The starting design was a 77-residue minibinder that sat in no dependable position on its target, an acyl-CoA thioester hydrolase of the YbgC/YbaW family from Leptospira. All structures and outcomes here came from computer modelling and scoring of the interface, with nothing measured at the bench.

The target sequence was: MKSKENNFQYSFRVRYSEVDSQGIVFNANYLNYLDVAITEYFRSKGISYSEFIERYQLDFHVVQSLIDYRNGAKFDDVLDVLLSPSYKSSKIYWSFQIKCSEKNICSGMLTYITVSHVTKKIVSLPEEVGRLLEFSVKVDTKE

The binder began as: EEYPYSYELVDPETFDATLFDIEELELLIELYEEMLEDLKKRPAKNEEEKERMIKRFEEIIKKMREQKAKLEAEAAQ

A script chose the substitutions, and each step was compared with the current lead. Target residues are marked as the target's throughout, and all others belong to the binder.

The first step was L9->T, in the binder's strand, where the leucine had no contacts that could be trusted. The modelled interface improved greatly, and this design became the current lead. The binder now had a defined pose, with T9 hydrogen bonding to the backbone of target S65. Threonine branches close to the main chain and favors extended conformations, so it may have helped the strand line up with the target's.

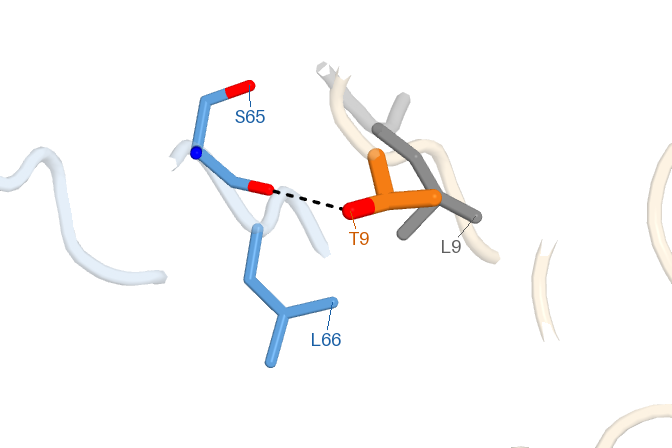
L9->T beside target S65 and L66, with the old side chain gray, the new one orange and target residues blue. Dashes in these pictures mark polar contacts in a single prediction; a bond that most other predictions lack is treated as absent in the text.

Next came F20->H, E24->K and D38->R. F20, in a loop, rested against target K91. In the first helix, E24 made a salt bridge with that lysine and a hydrogen bond to target Y93, while D38 grazed target R70. The variant was far inferior by the score, and no reliable pose remained. Placing positive charges near the target's lysine and arginine was a plausible cause, though the substitutions were not tested separately.

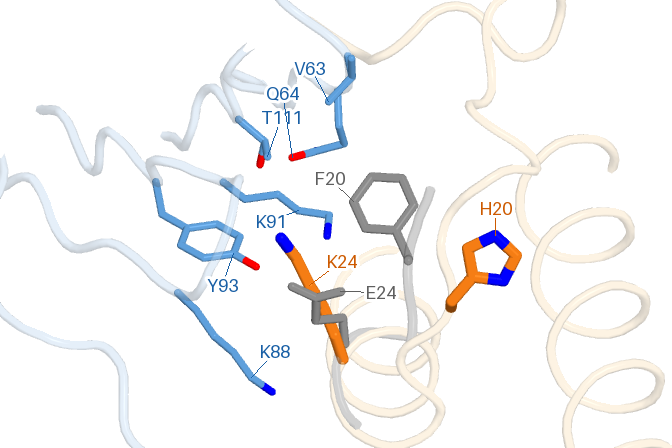
E24->K and F20->H overlaid on the earlier pose, near target K88, K91 and Y93.

L19->D was then paired with E23->N. L19 lay in the loop against target V63 and I113, its backbone bonded to target K91, and helical E23 formed a salt bridge with target K88. Computed binding went down sharply. The pose became uncertain, perhaps because a carboxylate suited the hydrophobic patch poorly, perhaps because the salt bridge was gone.

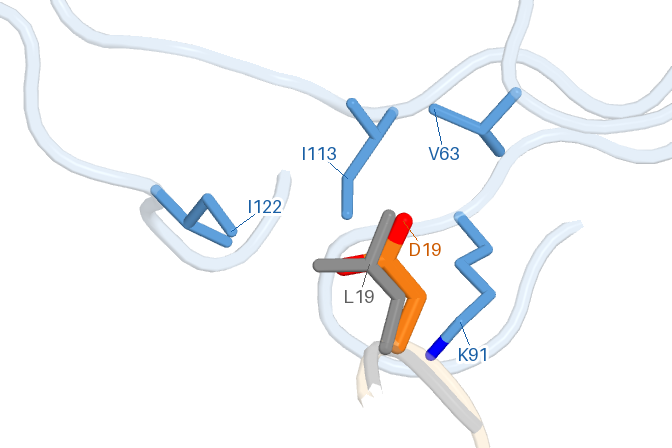
L19->D overlaid on the earlier pose, among target V63, K91, I113 and I122.

R42->T changed a loop arginine that sat near the like charge of target R70. It was predicted to be very harmful, leaving the binder without a settled position. The contacts in that lead did not explain this, since removing a repulsion might have been expected to help.

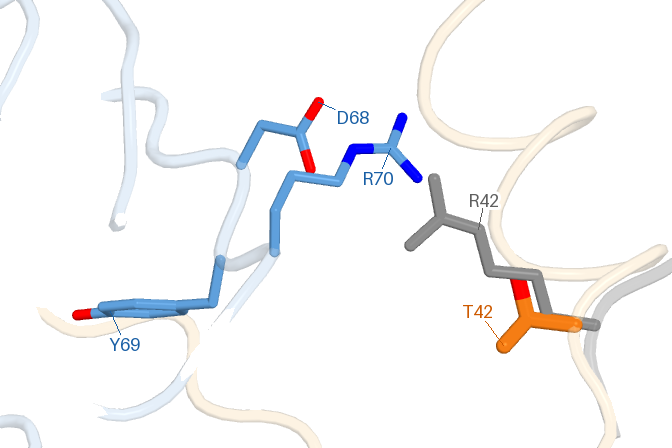
R42->T overlaid on the earlier pose, beside target D68, Y69 and R70.

The following step combined E2->N, P4->G and S6->G in the N-terminal loop. E2 and P4 had no lasting contact, and S6 shared a main-chain hydrogen bond with target Y69. The result was superior by the score and became the current lead. N2 bonded to target D20, the G4 backbone reached target N27 and R70, and G6 kept the bond to target Y69. Farther off, M35 gained contact with target D68. Glycine's flexibility may have let the segment lie closer, but this step could not apportion the credit.

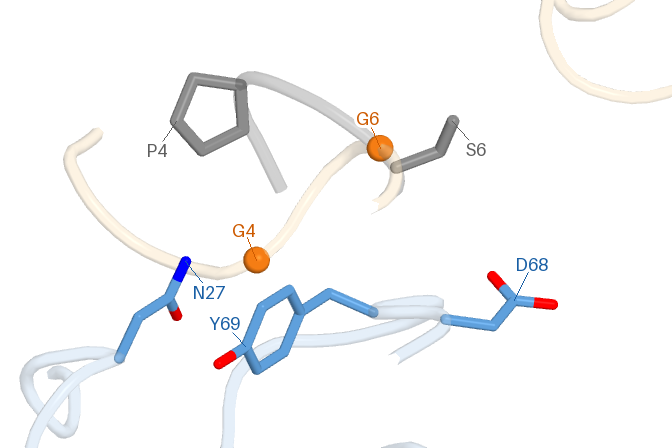
S6->G and P4->G with target N27, D68 and Y69.

F15->W and E23->Q followed. F15, in the loop after the strand, leaned on target Q64, and E23 paired with target K88 while lying close to target D140. The modelled interface deteriorated. W15 bonded to the backbone of target V63 and Q23 kept a hydrogen bond to target K88, but V10 lost its hold on target S65 and L19 left target I113. The larger ring may have displaced the loop, or the missing charge may have loosened it.

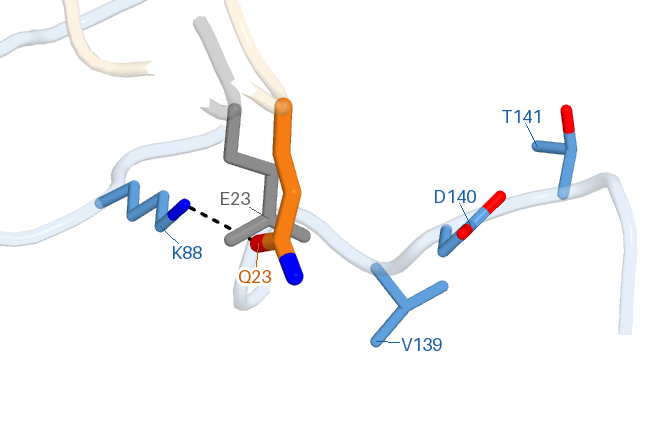
E23->Q with target K88, V139, D140 and T141.

Y5->Q replaced a loop tyrosine that only brushed target Y69. Computed binding went down. Q5 lightly touched target Y69 and R70, and distant E23 lost contact with target D140, changes that offered no clear explanation.

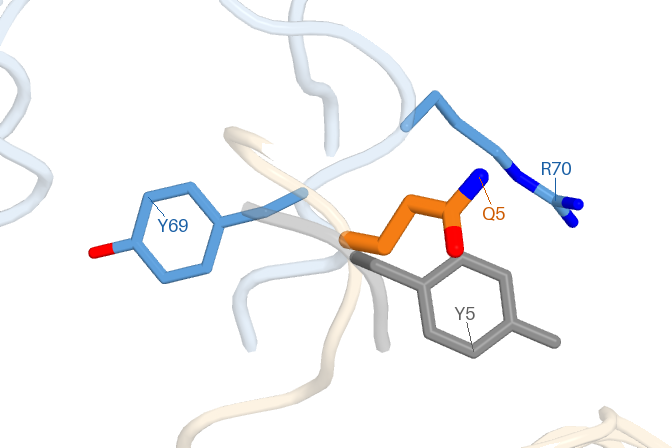
Y5->Q next to target Y69 and R70.

G6->S restored the original serine where glycine was bonding through its main chain to target Y69. This was predicted to be harmful. The bond survived, but M35 came away from target D68 and E23 from target D140. As a lone reversal, it showed that G6 contributed to the lead, possibly by allowing a backbone shape that seated the rest of the binder better.

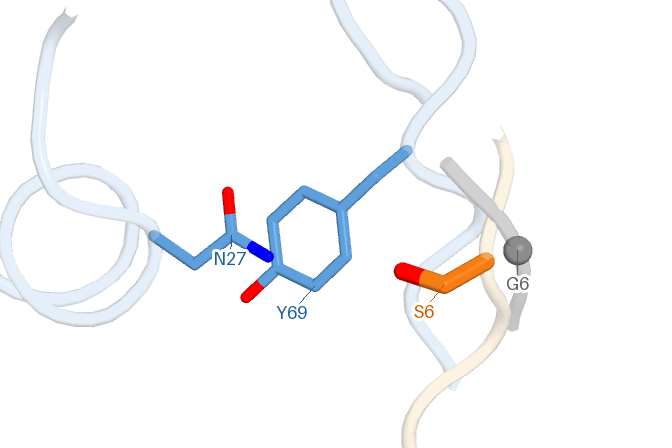
G6->S with target N27 and Y69.

Then Y7->N, Y32->M and F57->R were made together. Y7, in the strand, lay against target D68. Y32, in the first helix, covered target Q64 and L66 and hydrogen bonded to target Q64 and the backbone of target S65, while F57, in the second helix, also touched target L66. The modelled interface deteriorated severely, with no trustworthy pose left. These aromatic rings probably formed a shared surface over the target's strand, though the importance of each remained unresolved.

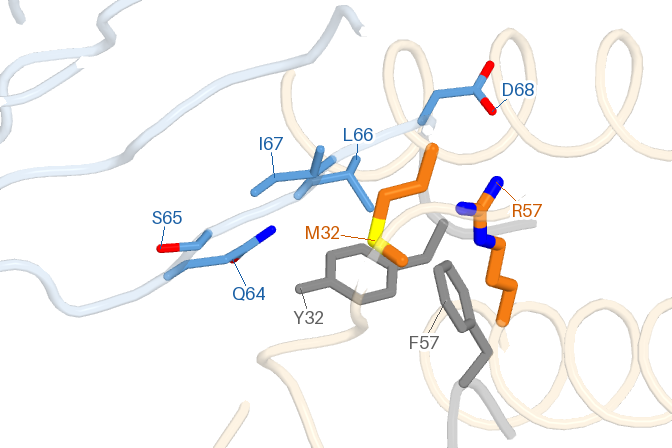
Y32->M and F57->R along target residues Q64 to D68.

R42->D returned to the loop arginine, which in this lead formed a salt bridge with target D68, bonded to the backbone of target Y69 and lay against target R70. The design was far inferior by the score and could not be placed reliably. Aspartate might have complemented target R70, but it would also have faced target D68. Together with the threonine result, this suggested that arginine's reach and charge outweighed its repulsion from target R70.

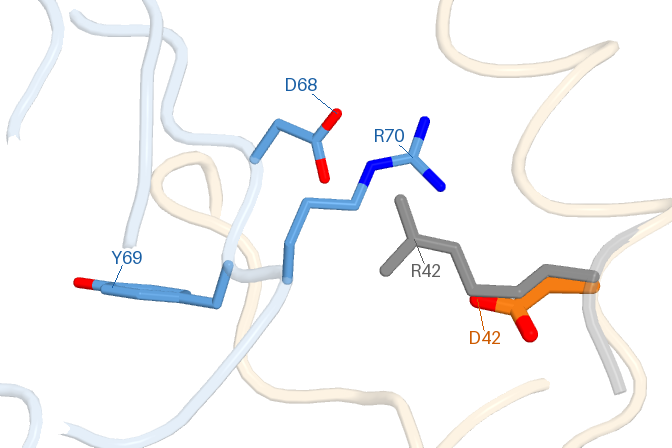
R42->D overlaid on the earlier pose, near target D68, Y69 and R70.

V10->T altered the residue just past the strand, which touched target Q64 and S65 and bonded to the latter through its backbone. Computed binding went up, and the substitution was kept. T10 hydrogen bonded to both the main chain and the side chain of target S65. Elsewhere, F20 met target T111 and E24 met target K88, while L19 slipped off target I113 and E24 stopped pressing against target K91. Threonine likely worked by keeping valine's shape while offering a hydroxyl to a polar partner.

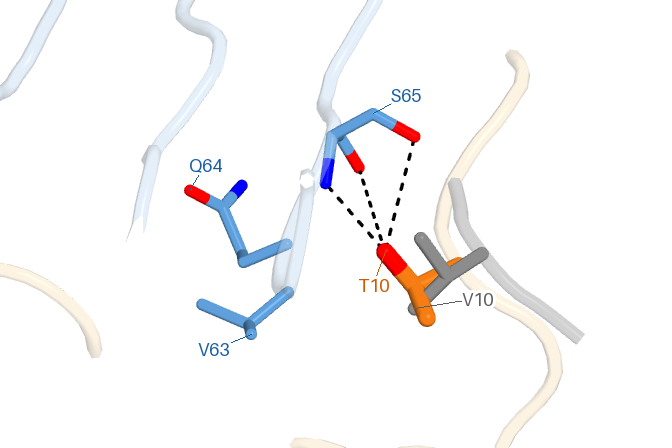
V10->T with target V63, Q64 and S65.

E8->W and T10->H came next. E8, in the strand, paired its backbone with target I67 and laid its side chain on target Y69, while T10 held target S65. The combination was predicted to be strongly harmful, and the binder lost its defined position. Either bulky ring could have disturbed the close pairing of the strands.

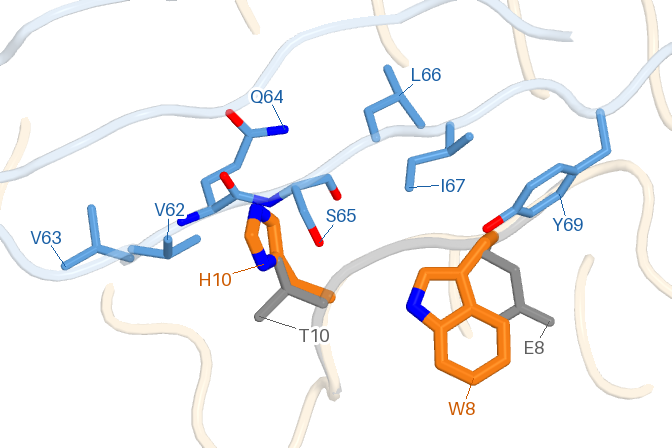
E8->W and T10->H overlaid on the earlier pose, along target V62 to I67 and Y69.

E8->V changed that same glutamate alone, with its contacts to target I67 and Y69. Computed binding fell steeply. The binder adopted a different pose, with V8 against target L31 and V62. Valine normally suits a strand, so the trouble may have been that a short hydrophobic side chain favored another patch, where a long polar one had helped fix the alignment.

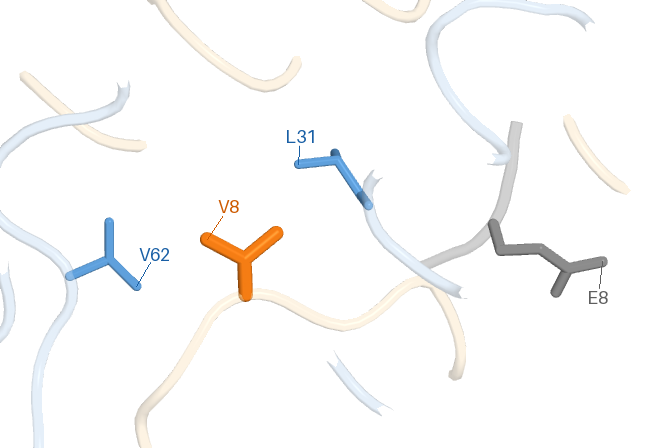
E8->V with target L31 and V62, the earlier binder overlaid on the variant's pose.

The next step joined L31->F with R42->A. The binder's L31, in the first helix, touched target L66, and R42 bridged to target D68 while lying against target R70. The modelled interface deteriorated greatly. F31 shifted to target M109 and A42 made no steady contact, and new contacts from N2, Y3 and E24 did not compensate. The earlier results made losing the arginine the natural suspect, although the phenylalanine could have contributed.

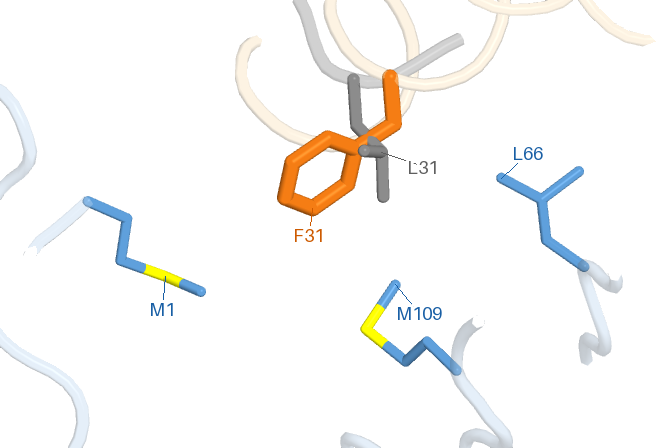
L31->F with target M1, L66 and M109.

T9->I was then tried with M35->F. T9 bonded to the backbone of target S65, and M35, in the first helix, touched target L66. This design was superior by the score and took over as the current lead. I9 lay against target L66, and F35 spread across target L66, D68 and G108. Y3 also met target I24, E8 bonded to target Y69, and L19 regained target I113. Fuller burial of target L66 was a likely benefit of the pair. Isoleucine also kept threonine's branching near the backbone, which the original leucine lacked.

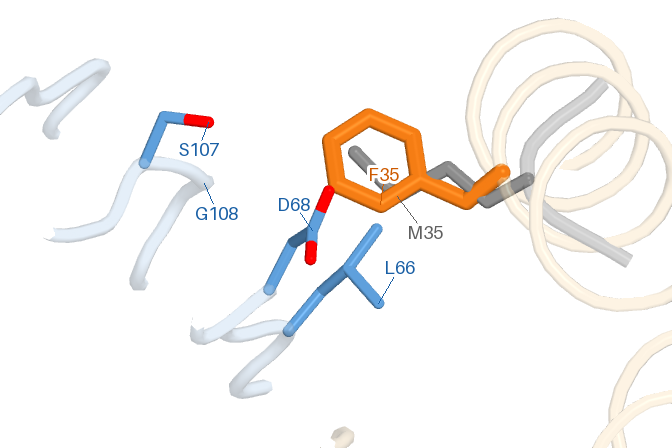
M35->F with target L66, D68, S107 and G108.

E1->G and E8->Q each removed a negative charge. E1, at the terminus, had no stable contact, whereas E8 paired with the backbone of target I67 and both touched and bonded to target Y69. Computed binding went down. G1 remained free, and Q8 kept all those interactions while adding side-chain contact with target I67, so the contacts did not account for the decline.

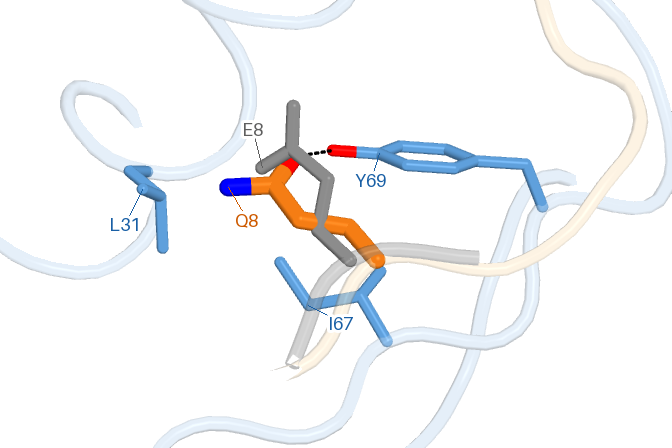
E8->Q with target L31, I67 and Y69.

Y7->F removed the hydroxyl from the strand tyrosine lying on target D68. It was predicted to be harmless but brought no gain, so the current lead stayed. F7 made the same contact, suggesting that the ring did the work here.

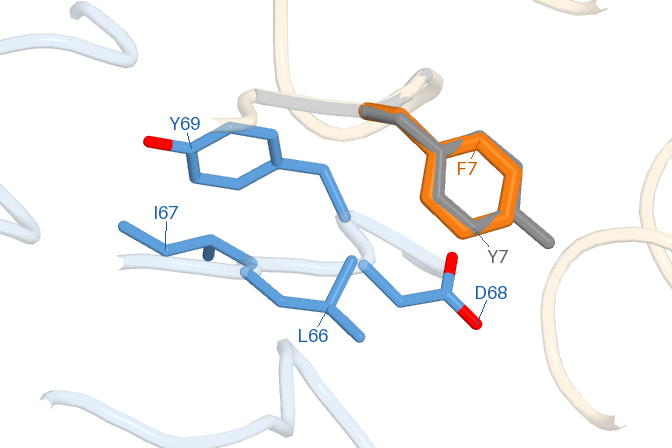
Y7->F along target L66, I67, D68 and Y69.

Y5->Q and Y7->F then reappeared, together with L31->R. Y5 skimmed target N27, Y69 and R70, Y7 lay on target D68, and the binder's L31 touched target L66 and M109. The modelled interface improved, and all three were carried forward. Q5 and F7 kept their predecessors' contacts, while R31 touched only target M109. L27 gained target Y93, and D38 lost a salt bridge with target R70. Arginine can lay its hydrocarbon stem on a methionine and leave its charge in solvent. It was a plausible source of the gain, since neither companion had helped alone, but it was never tested by itself.

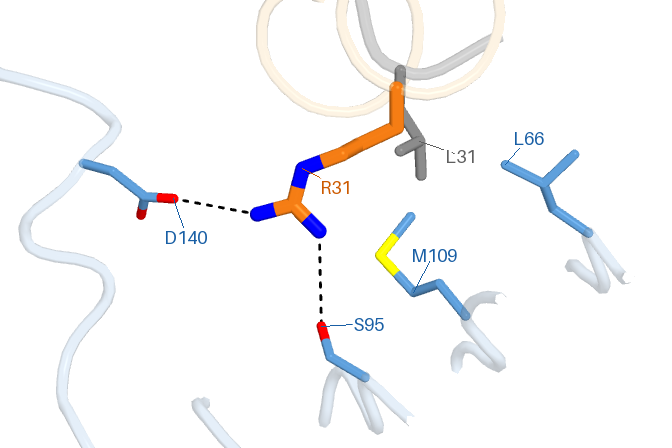
L31->R with target L66, S95, M109 and D140.

L28->P changed a leucine in the first helix that rested on target Q64. The variant was inferior by the score. P28 touched target Y93 instead, and despite some new contacts nearby, T10 lost its bond to the side chain of target S65, D21 its salt bridge with target K88, and E24 its bond to target Y93. Proline cannot donate a helical hydrogen bond and probably distorted this stretch.

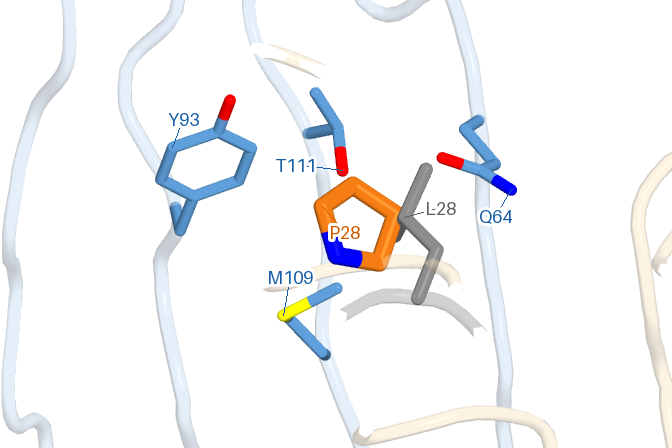
L28->P with target Q64, Y93, M109 and T111.

The best design overall was therefore the one made by Y5->Q, Y7->F and L31->R, which also inherited N2, G4, G6, I9, T10 and F35. It was far superior to the start by the score, and its interface was predicted with confidence.

Its sequence was: ENYGQGFEITDPETFDATLFDIEELELLIERYEEFLEDLKKRPAKNEEEKERMIKRFEEIIKKMREQKAKLEAEAAQ

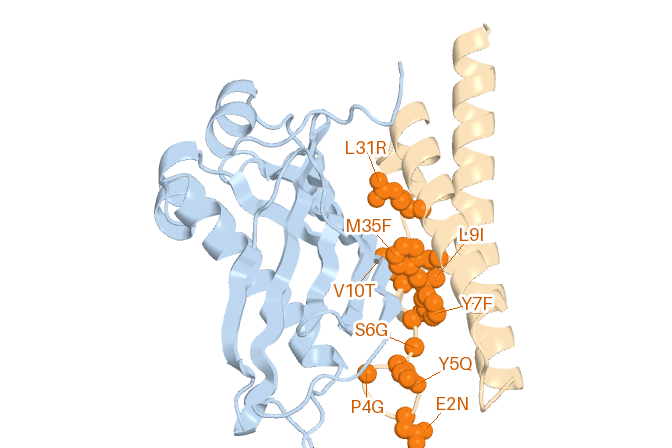
The final complex, with the target pale blue, the binder pale orange and side chains that differ from the start shown as orange spheres.

What the predictions favored on this target was, first, a binder segment running along the target's strand, with main-chain bonds from G6 to target Y69, E8 to target I67 and T10 to target S65. That segment did best with glycine at 6, an aromatic ring at 7, glutamate at 8, a branched threonine or isoleucine at 9, and threonine's hydroxyl at 10.

The models also favored hydrophobic cover for target L66, supplied by I9, Y32, F35 and F57, with L19 on target V63 and I113 and the stem of R31 on target M109. Around these lay complementary charges, with D21, E23 and E24 facing target K88 and K91, and R42 reaching target D68. Several of these assignments rested on grouped substitutions and so were less certain.

The predictions argued against replacing R42, putting valine at 8, or placing proline in the helix at 28. With the same caution about grouped changes, they also disfavored bulky rings at 8 and 10, stripping away the aromatic cover, a charge at 19, and neutralizing or reversing the acids that faced the target's lysines.